Q: A glutamate on one helix of the target, a bacterial DUF488 family protein, meets both a histidine and a methionine from this antibody Fv. How should I read changes to the interface around it?

Target: MMGTLYWKRIYDQVEPQDGFRILADRLWPRGITKEKAALGEWAKDIAPSSAIRQAYHREEMDYGHFSALYANELAENPAAPTFIKKIKTKLQTGNVTILYAVKEPEISHIPTLRAFIEKNIYNNAGQS

Starting Fv: VH: EVTLKESGPALVKPTQTLTLTCTFSGFSGSIDDIAVGWIRQPPGKALEWLANIGEWNVKVYNPSLKNRLTISKDTSKNQVVLTMTNMDPVDTATYYCARTVMHSFAVWGQGTMVTVSS VL: DIQMTQSPSSLSASVGDRVTITCLASEDIDGDIAWYQQKPGKAPKLLIYAASNLQSGVPSRFSGSGSGTDYTLTISSLQPEDFATYYCQQTQTIHYTFGGGTKVEIK

This is the structural model for those sequences.
């Protein structure tokens, strides 16, 4: 049976059920050491480019534009196939947790990344 | 295998509006799915980025020129159109369109020379 | 806007020479830089993206390196077809900017 994919803030307590822990932010989160983060991987190259992240942060584009641009980056990103393969492999032997720093993931890169991962992991577009 | 070709007037008078068209060929997808930028180069000078248009018609303009530029896609014709108002002799340049991939210009058109003079 | 200062503006070199071209960004660009080659009368051609990744079809004698604000394009052994003008471009912001160019001439 395939493991579970979880989504949580990097500042939340590390738990055994987290399994393989992947940070999906481009910048290292403030106020946490690498020891405390207990990462299996820092997937910074999957996170939004600095260009679109800064433009969104500076309010030079709205969320809809940011989300669309990030989805396009993921589709063209040469790091994406390896990232997806890693998650698939780790899910065969345990859980995987995608970590992020932002307090409000609903208006961040996280919804777009989740859709991308779920599409590529489950292929059949099934509902869970 | 994707090719781009710029078209537009070779000569424009000062104050007139320049309209340039970038036509795509050699691919099976829709131009809606690609990002396209415009870059110019005055004779003997450096490259200058003008504007980009991506998915969902997301448009980005060079801040120093944004009041003069408009970029759009015409999906039915596989074209991207750039309009630049109030042309001046200093705008004399070769104008390129290019496909943008991860913020780099991966495929360029051949360029079209635009001269602005009386 | 991020300014890109290229140096030298021109250089002369012989076939077989190792050539280095430098771009200095006005602020940290975290490896978000591309390099282009342009021959006279031709459009630019992408050589390097994301500081060090070689574009498909580009000879392995081209390489990119650097971090922070300082970046370098290297040609390990200059060939006759490499005499051209080279440009860097920052991709750290959505308002792309190019360096002033470096003309590489045959000695």
């Amino acid at each position: 049976m395939m493991g579970t994919l979880y989504w949580k803030r990097i500042y939340d307590q590390v738990e055994p059920q987290d399994g393989f822990r992947i940070l999906a932010d481009r910048l290292w989160p403030r106020g946490i050491t690498k020891e405390k983060a207990a990462l299996g991987e820092w997937a910074k190259d999957i996170a939004p480019s600095s260009a679109i992240r800064q433009a969104y942060h500076r309010e030079e584009m709205d969320y809809g534009h940011f989300s669309a641009l990030y989805a396009n980056e993921l589709a063209e990103n040469p790091a994406a196939p390896t990232f997806i393969k890693k998650i698939k492999t780790k899910l065969q032997t345990g859980n995987v947790t995608i970590l992020y720093a932002v307090k409000e993931p609903e208006i961040s890169h996280i919804p777009t990344l989740r859709a991308f991962i779920e599409k590529n992991i489950y292929n059949n577009a099934g509902q869970s | 295998e994707v090719t781009l070709k710029e078209s537009g007037p070779a000569l424009v008078k000062p104050t007139q509006t320049l309209t340039l068209t970038c036509t795509f060929s050699g691919f099976s997808g829709s131009i809606d799915d690609i990002a396209v930028g415009w870059i110019r180069q005055p004779p003997g000078k450096a490259l200058e980025w003008l504007a980009n248009i991506g998915e969902w018609n997301v448009k980005v303009y060079n801040p120093s020129l944004k009041n003069r530029l408009t970029i759009s896609k015409d999906t039915s014709k596989n074209q991207v159109v750039l309009t630049m108002t109030n042309m001046d002799p200093v705008d004399t340049a070769t104008y390129y369109c290019a496909r943008t991939v991860m913020h780099s210009f991966a495929v360029w058109g051949q360029g079209t020379m635009v001269t602005v003079s009386s | 806007d991020i300014q890109m200062t290229q140096s030298p503006s021109s250089l002369s070199a012989s076939v077989g020479d190792r050539v280095t071209i430098t771009c200095l960004a006005s602020e940290d660009i975290d490896g978000d830089i591309a390099w282009y080659q342009q021959k006279p009368g031709k459009a630019p051609k992408l050589l390097i993206y994301a500081a060090s990744n070689l574009q498909s079809g580009v000879p392995s004698r081209f390489s990119g390196s650097g971090s922070g604000t300082d970046y370098t394009l290297t040609i390990s052994s200059l060939q006759p077809e490499d005499f051209a003008t080279y440009y860097c471009q920052q991709t750290q912001t959505i308002h792309y900017t190019f360096g002033g160019g470096t003309k590489v001439e045959i000695k």

A: Every structure and outcome here is a computed prediction, with no experiment to confirm it. H: and L: mark the antibody's heavy and light chains, and target residues have no prefix. Numbering runs sequentially along each chain. Each mutant is compared with the parent sequence, meaning the best design so far.

Q: H:Glu55 in CDR-H2 rests against Asn72. What does H:E55Y do?

A: It is predicted to be harmful, so the glutamate stays. The mutant has no reliable placement on the target, which leaves the cause open, though a ring may be too bulky here.

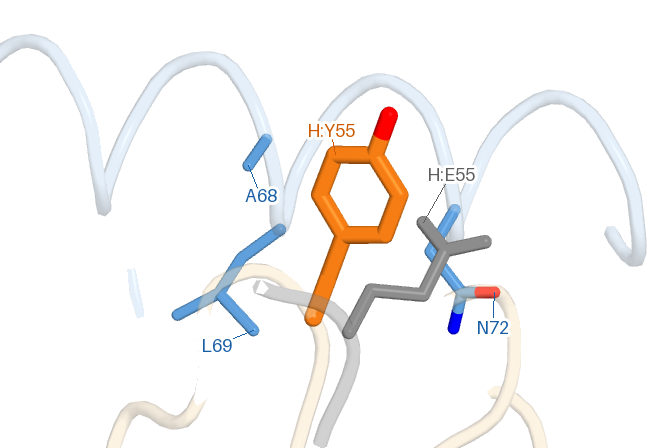
H:E55Y beside Ala68, Leu69 and Asn72, with the old side chain gray, the new one orange and target residues blue. Each close-up shows one of several predicted models, with close polar atoms joined by dashes; the description keeps to bonds found in a majority of the models.

Q: What about H:D33G/H:V58W/L:I94W? H:Asp33 grazes Asn72, H:Val58 lies on His65 and Leu69, and L:Ile94 contacts Ala51, Ile52 and Ala55.

A: This mutant is less likely to bind, by the model, and is dropped. Its geometry is uncertain. Two tryptophans might crowd the interface, or glycine might loosen CDR-H1, but no single substitution can be blamed.

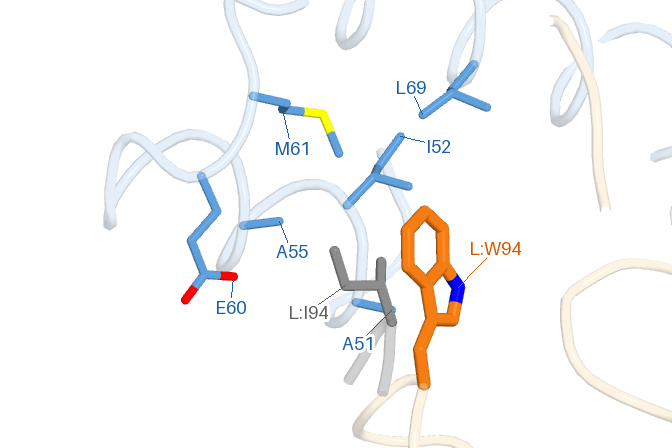
L:I94W among Ala51, Ile52, Ala55, Glu60, Met61 and Leu69.

Q: L:Asp30 brushes Lys44, and L:Asp32 brushes Arg26 and Ser50. L:Gln92 hydrogen-bonds to Ser50 and pairs backbones with Ala51. How does L:D30E/L:D32I/L:Q92L fare?

A: The modelled interface deteriorates sharply, and the parent sequence stands. No dependable contacts emerge. Removing an acid near Arg26 could contribute, but the three effects cannot be separated.

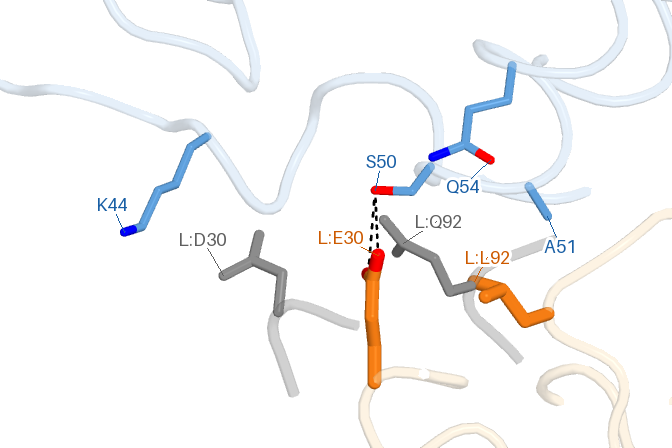
L:Q92L and L:D30E with Lys44, Ser50, Ala51 and Gln54.

Q: In CDR-H3, H:Met102 sits against Glu73 and Asn77. What happens with H:M102R?

A: The substitution is predicted to be very harmful, so methionine remains. The model cannot settle on an arrangement for the complex. Although the nearby glutamates look inviting for arginine, this spot may need a flexible nonpolar chain, since partly burying a charge is costly.

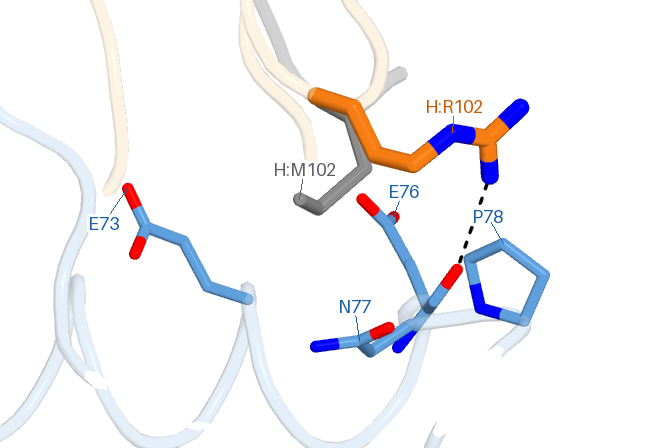
H:M102R near Glu73, Glu76, Asn77 and Pro78.

Q: Back at H:Val58, which lies on His65 and Leu69, what does H:V58Y do?

A: The modelled interface improves greatly, and this mutant becomes the parent sequence. Tyrosine keeps both contacts and reaches Met61, while nearby H:Trp56 gains a backbone hydrogen bond with His65. The ring probably covers a largely nonpolar patch that valine is too short to span.

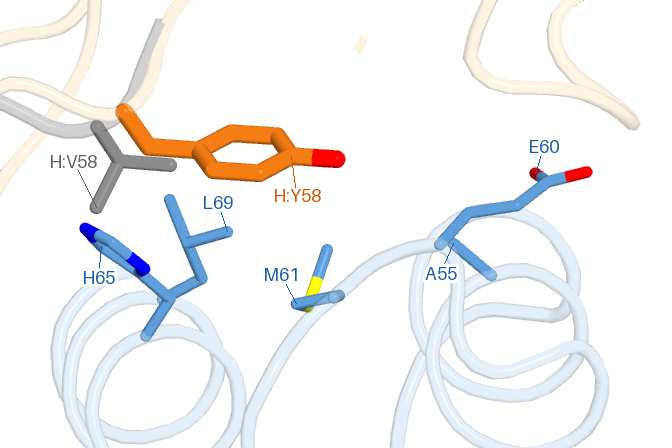
H:V58Y with Ala55, Glu60, Met61, His65 and Leu69.

Q: And if H:Y58R replaces that ring on Met61, His65 and Leu69?

A: Binding becomes far less likely, by the model, so tyrosine is retained. There is no trustworthy structure to inspect. Arginine has plenty of reach, which suggests that the patch favors a broad, uncharged surface over length alone.

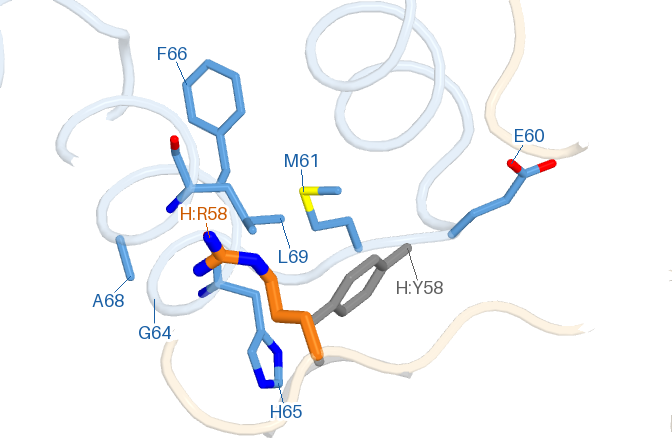
H:Y58R laid onto the parent sequence's pose, near Glu60, Met61, His65 and Leu69.

Q: H:Gly54 makes no consistent contact with the target. What comes of H:G54Y?

A: It is predicted to be helpful and is carried forward. The new ring leans on Leu69, although L:Ile94 loses its contact with Ala55. Tyrosine probably fills empty space and shields more of the leucine from water.

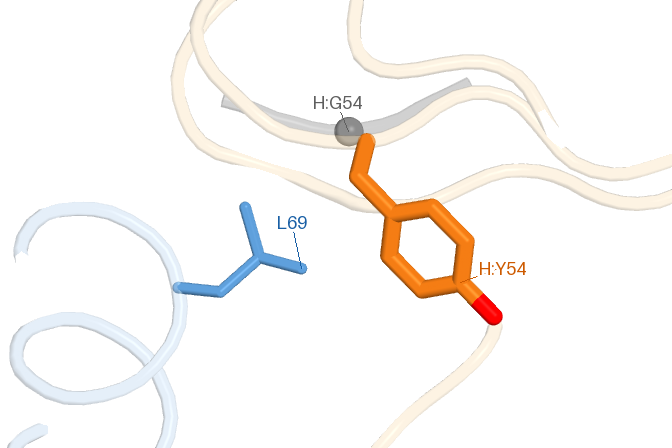
H:G54Y next to Leu69.

Q: H:Arg99 in CDR-H3 forms a salt bridge with Glu76. What is the effect of H:R99S?

A: The modelled interface deteriorates, and arginine stays. Serine has no lasting contact with the target. H:Met102 now touches Glu76, but that packing apparently cannot replace the charge pair.

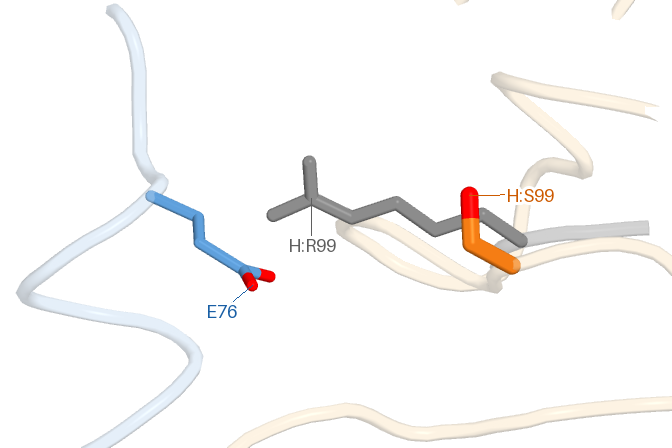
H:R99S shown with Glu76.

Q: H:Asp33 only grazes Asn72. What does H:D33E change?

A: Very little: it is predicted to be harmless but is not adopted. Glutamate grazes Asn72 too, so its extra carbon seems to find nothing useful.

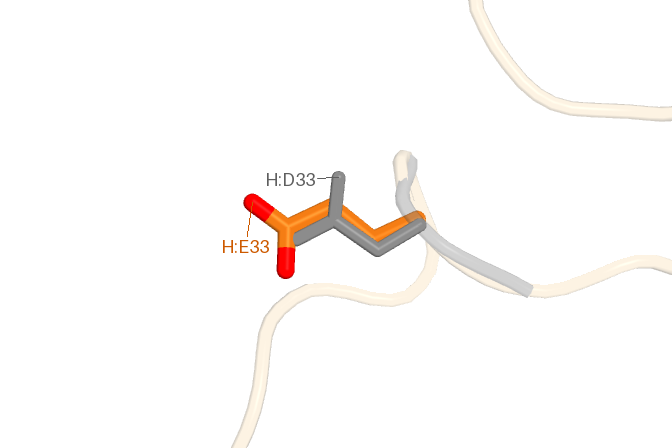
H:D33E, with no target residue close enough to draw.

Q: Consider H:E55V/L:Q92Y/L:I94L. At this point H:Glu55 touches and hydrogen-bonds to Asn72, L:Gln92 bonds to Ser50 and the Ala51 backbone, and L:Ile94 just skims Ala51, Ile52 and Met61.

A: This mutant is more likely to bind, by the model, and all three substitutions enter the parent sequence. H:Val55 gives up the hydrogen bond but nestles against Ala68, Leu69 and Asn72, while H:Asp33 gains a backbone hydrogen bond with Asn72. L:Tyr92 lies along Ser50 and Gln54, keeps the Ala51 backbone pairing and adds a backbone hydrogen bond with Gln54. L:Leu94 rests on Ala51. Closer packing is a plausible reason, but the credit belongs to the set.

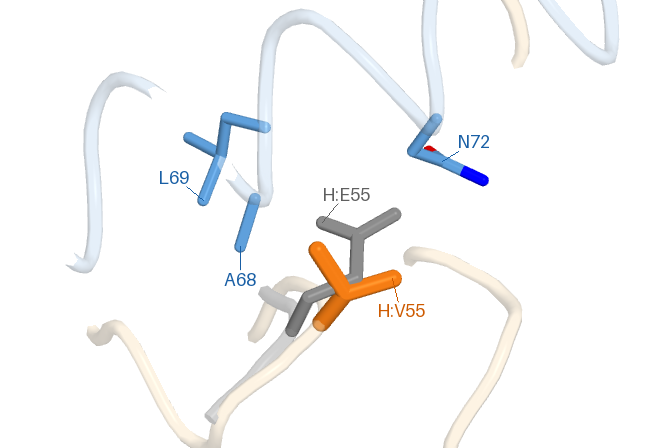
H:E55V beside Ala68, Leu69 and Asn72.

Q: Now that H:Asp33 has that backbone bond with Asn72, how does H:D33E behave?

A: The modelled interface is essentially unchanged, and aspartate remains. Glutamate makes the same bond, which fits a contact that depends little on side-chain length.

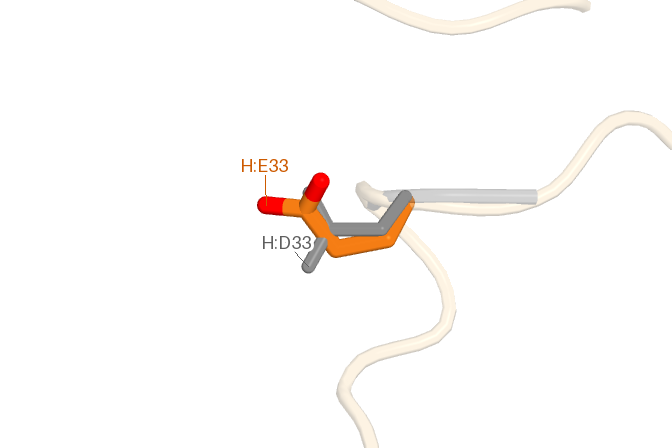
H:D33E in the updated parent sequence, with no target residue near enough to show.

Q: H:Trp56 covers Gly64 and Ala68 and has its backbone bond with His65. L:Asp30 now forms salt bridges with Arg26 and Lys44, and L:Leu94 touches Ala51. What about H:W56N/L:D30Y/L:L94D?

A: The combination is predicted to be very harmful and is discarded. H:Asn56 keeps the backbone bond and touches His65 and Ala68, but no longer Gly64. L:Tyr30 loses both salt bridges. L:Asp94 lands close to the like charge of Glu60, and H:Tyr58 loses a hydrogen bond to that residue's backbone. Repulsion and the missing tryptophan surface are both plausible causes, though neither is isolated.

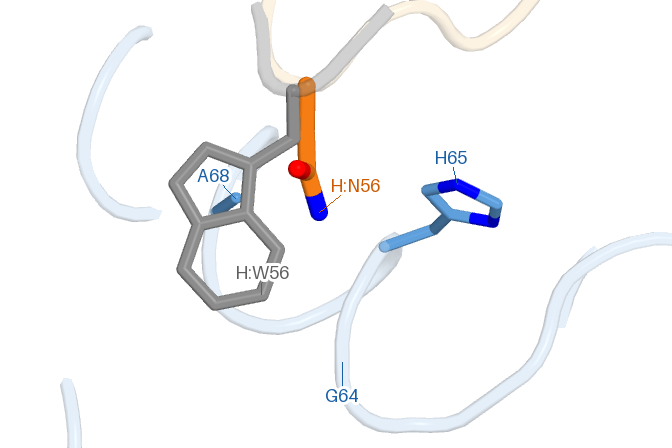
H:W56N with Gly64, His65 and Ala68.

Q: L:D30R alone reverses the charge facing Arg26 and Lys44. What follows?

A: The mutant is about as likely to bind as before, by the model, and the parent sequence is kept. Arginine loses both salt bridges and merely brushes Leu27. The contacts do not explain this tolerance, though salt bridges exposed to water often contribute little.

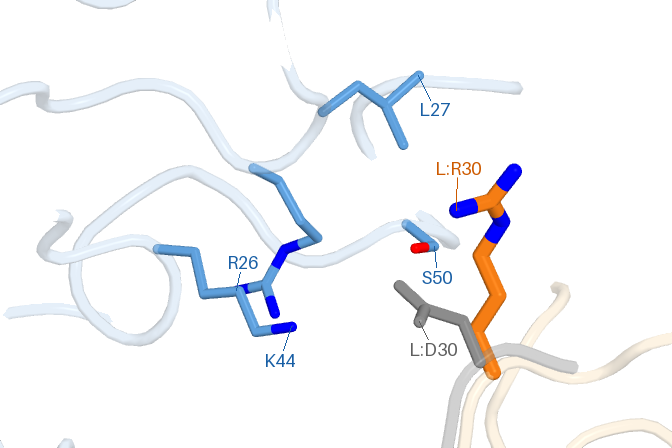
L:D30R near Arg26, Leu27, Lys44 and Ser50.

Q: L:Tyr92 lies along Ser50 and Gln54, with backbone bonds to Ala51 and Gln54. How does L:Y92T turn out?

A: It is predicted to be harmless, with no gain, so tyrosine stays. Threonine loses the ring's packing but preserves both bonds, and L:Asp30 adds a backbone hydrogen bond with Arg26. The backbone probably matters more here than the ring.

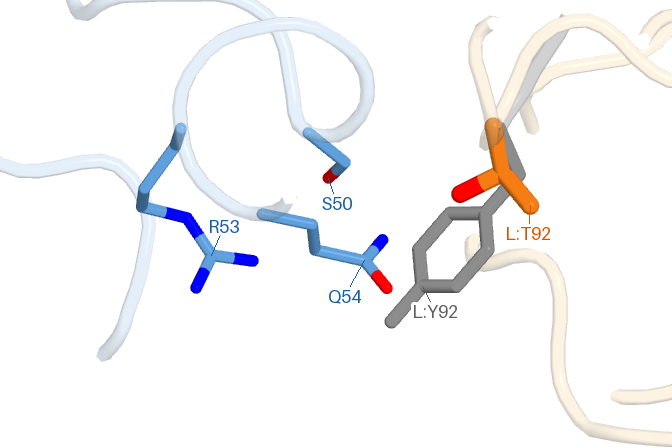
L:Y92T beside Ser50, Arg53 and Gln54.

Q: L:Leu94 contacts only Ala51. What does L:L94F do?

A: The modelled interface holds level, and leucine is retained. Phenylalanine reaches Ala51, Ile52, Ala55, Met61 and Leu69, and L:Asp30 again gains the backbone bond with Arg26. Why the wider contact brings no benefit is unclear; perhaps fitting the ring in costs as much as it returns.

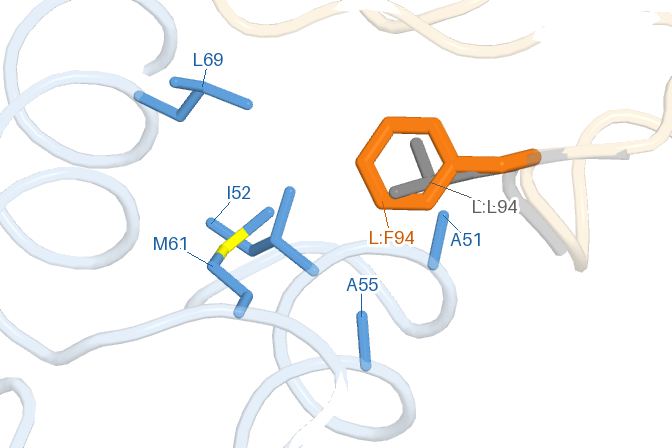
L:L94F among Ala51, Ile52, Ala55, Met61 and Leu69.

Q: H:Tyr54 leans on Leu69, the framework residue L:Tyr49 on Pro78, and L:Leu94 on Ala51. What is the result of H:Y54F/L:Y49N/L:L94H?

A: By the model, binding is less likely, so none is kept. H:Phe54 still meets Leu69, but L:Asn49 loses Pro78. L:His94 trades Ala51 for a hydrogen bond with Glu60, and H:Trp56 gains packing against His65. The lost nonpolar contacts on the light chain may outweigh those additions, although the individual effects are unknown.

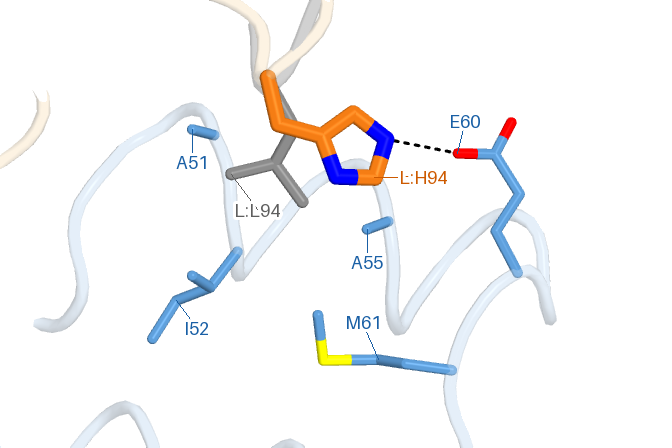
L:L94H with Ala51, Ile52, Ala55, Glu60 and Met61.

Q: L:Thr93 makes only glancing contact with Ala51 and Gln54. What about L:T93E?

A: The prediction is neutral, and threonine stays. Glutamate skims the same residues plus Arg58 on the target, without forming a salt bridge. This side chain seems to sit at the margin of the interface.

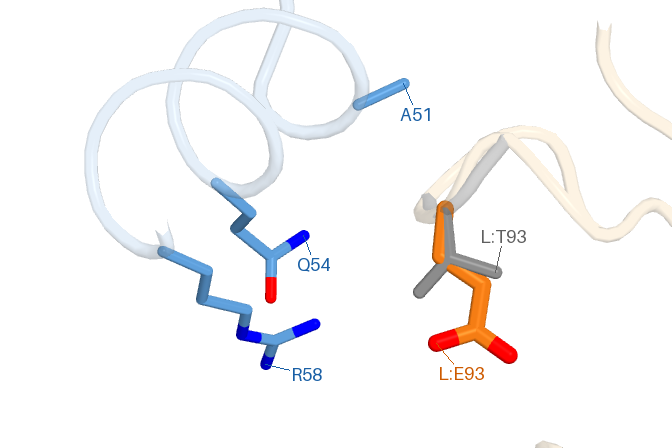
L:T93E near the target's Ala51, Gln54 and Arg58.

Q: Which sequence ranks highest overall?

A: The one carrying H:G54Y/H:E55V/H:V58Y/L:Q92Y/L:I94L. By the model, it is far more likely to bind than the starting Fv, and its interface is predicted with confidence.

Final Fv: VH: EVTLKESGPALVKPTQTLTLTCTFSGFSGSIDDIAVGWIRQPPGKALEWLANIYVWNYKVYNPSLKNRLTISKDTSKNQVVLTMTNMDPVDTATYYCARTVMHSFAVWGQGTMVTVSS VL: DIQMTQSPSSLSASVGDRVTITCLASEDIDGDIAWYQQKPGKAPKLLIYAASNLQSGVPSRFSGSGSGTDYTLTISSLQPEDFATYYCQQTYTLHYTFGGGTKVEIK

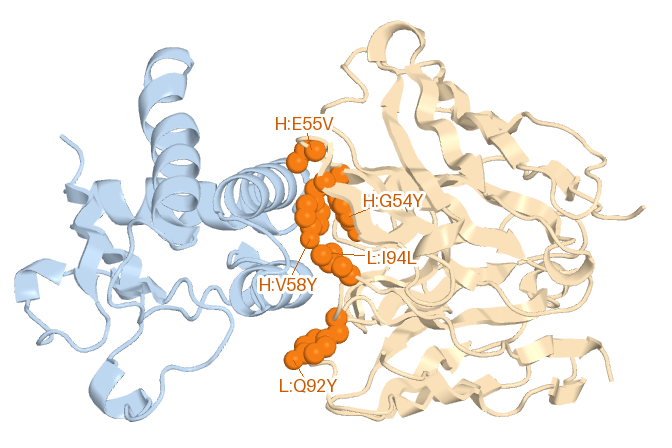
The whole final complex, with the target pale blue, the binder pale orange and side chains that differ from the start as orange spheres.

Q: What does this target want from a binder?

A: The predictions favor aromatic and nonpolar cover from CDR-H2 over Met61, His65, Ala68 and Leu69. H:Tyr58 has the strongest support, followed by H:Tyr54. Compact H:Val55 and broad H:Trp56 complete that surface, though their support comes from combined substitutions.

In CDR-H3, they favor the positive charge of H:Arg99 opposite Glu76 and the uncharged H:Met102 against Glu73 and Asn77. H:His103 hydrogen-bonds to Ser49 and Glu73, but no mutant tests it.

On the light chain, they favor keeping the backbone bonds at L:Tyr92, where threonine serves equally well, and probably a nonpolar side chain at L:Leu94, where phenylalanine also fits. H:Asp33, L:Asp30 and L:Thr93 tolerate the single substitutions examined.

The predictions argue against arginine in place of H:Tyr58 or H:Met102, tyrosine in place of H:Val55, and serine in place of H:Arg99. More tentatively, they disfavor placing an acid beside Glu60 or removing the ring that covers Pro78.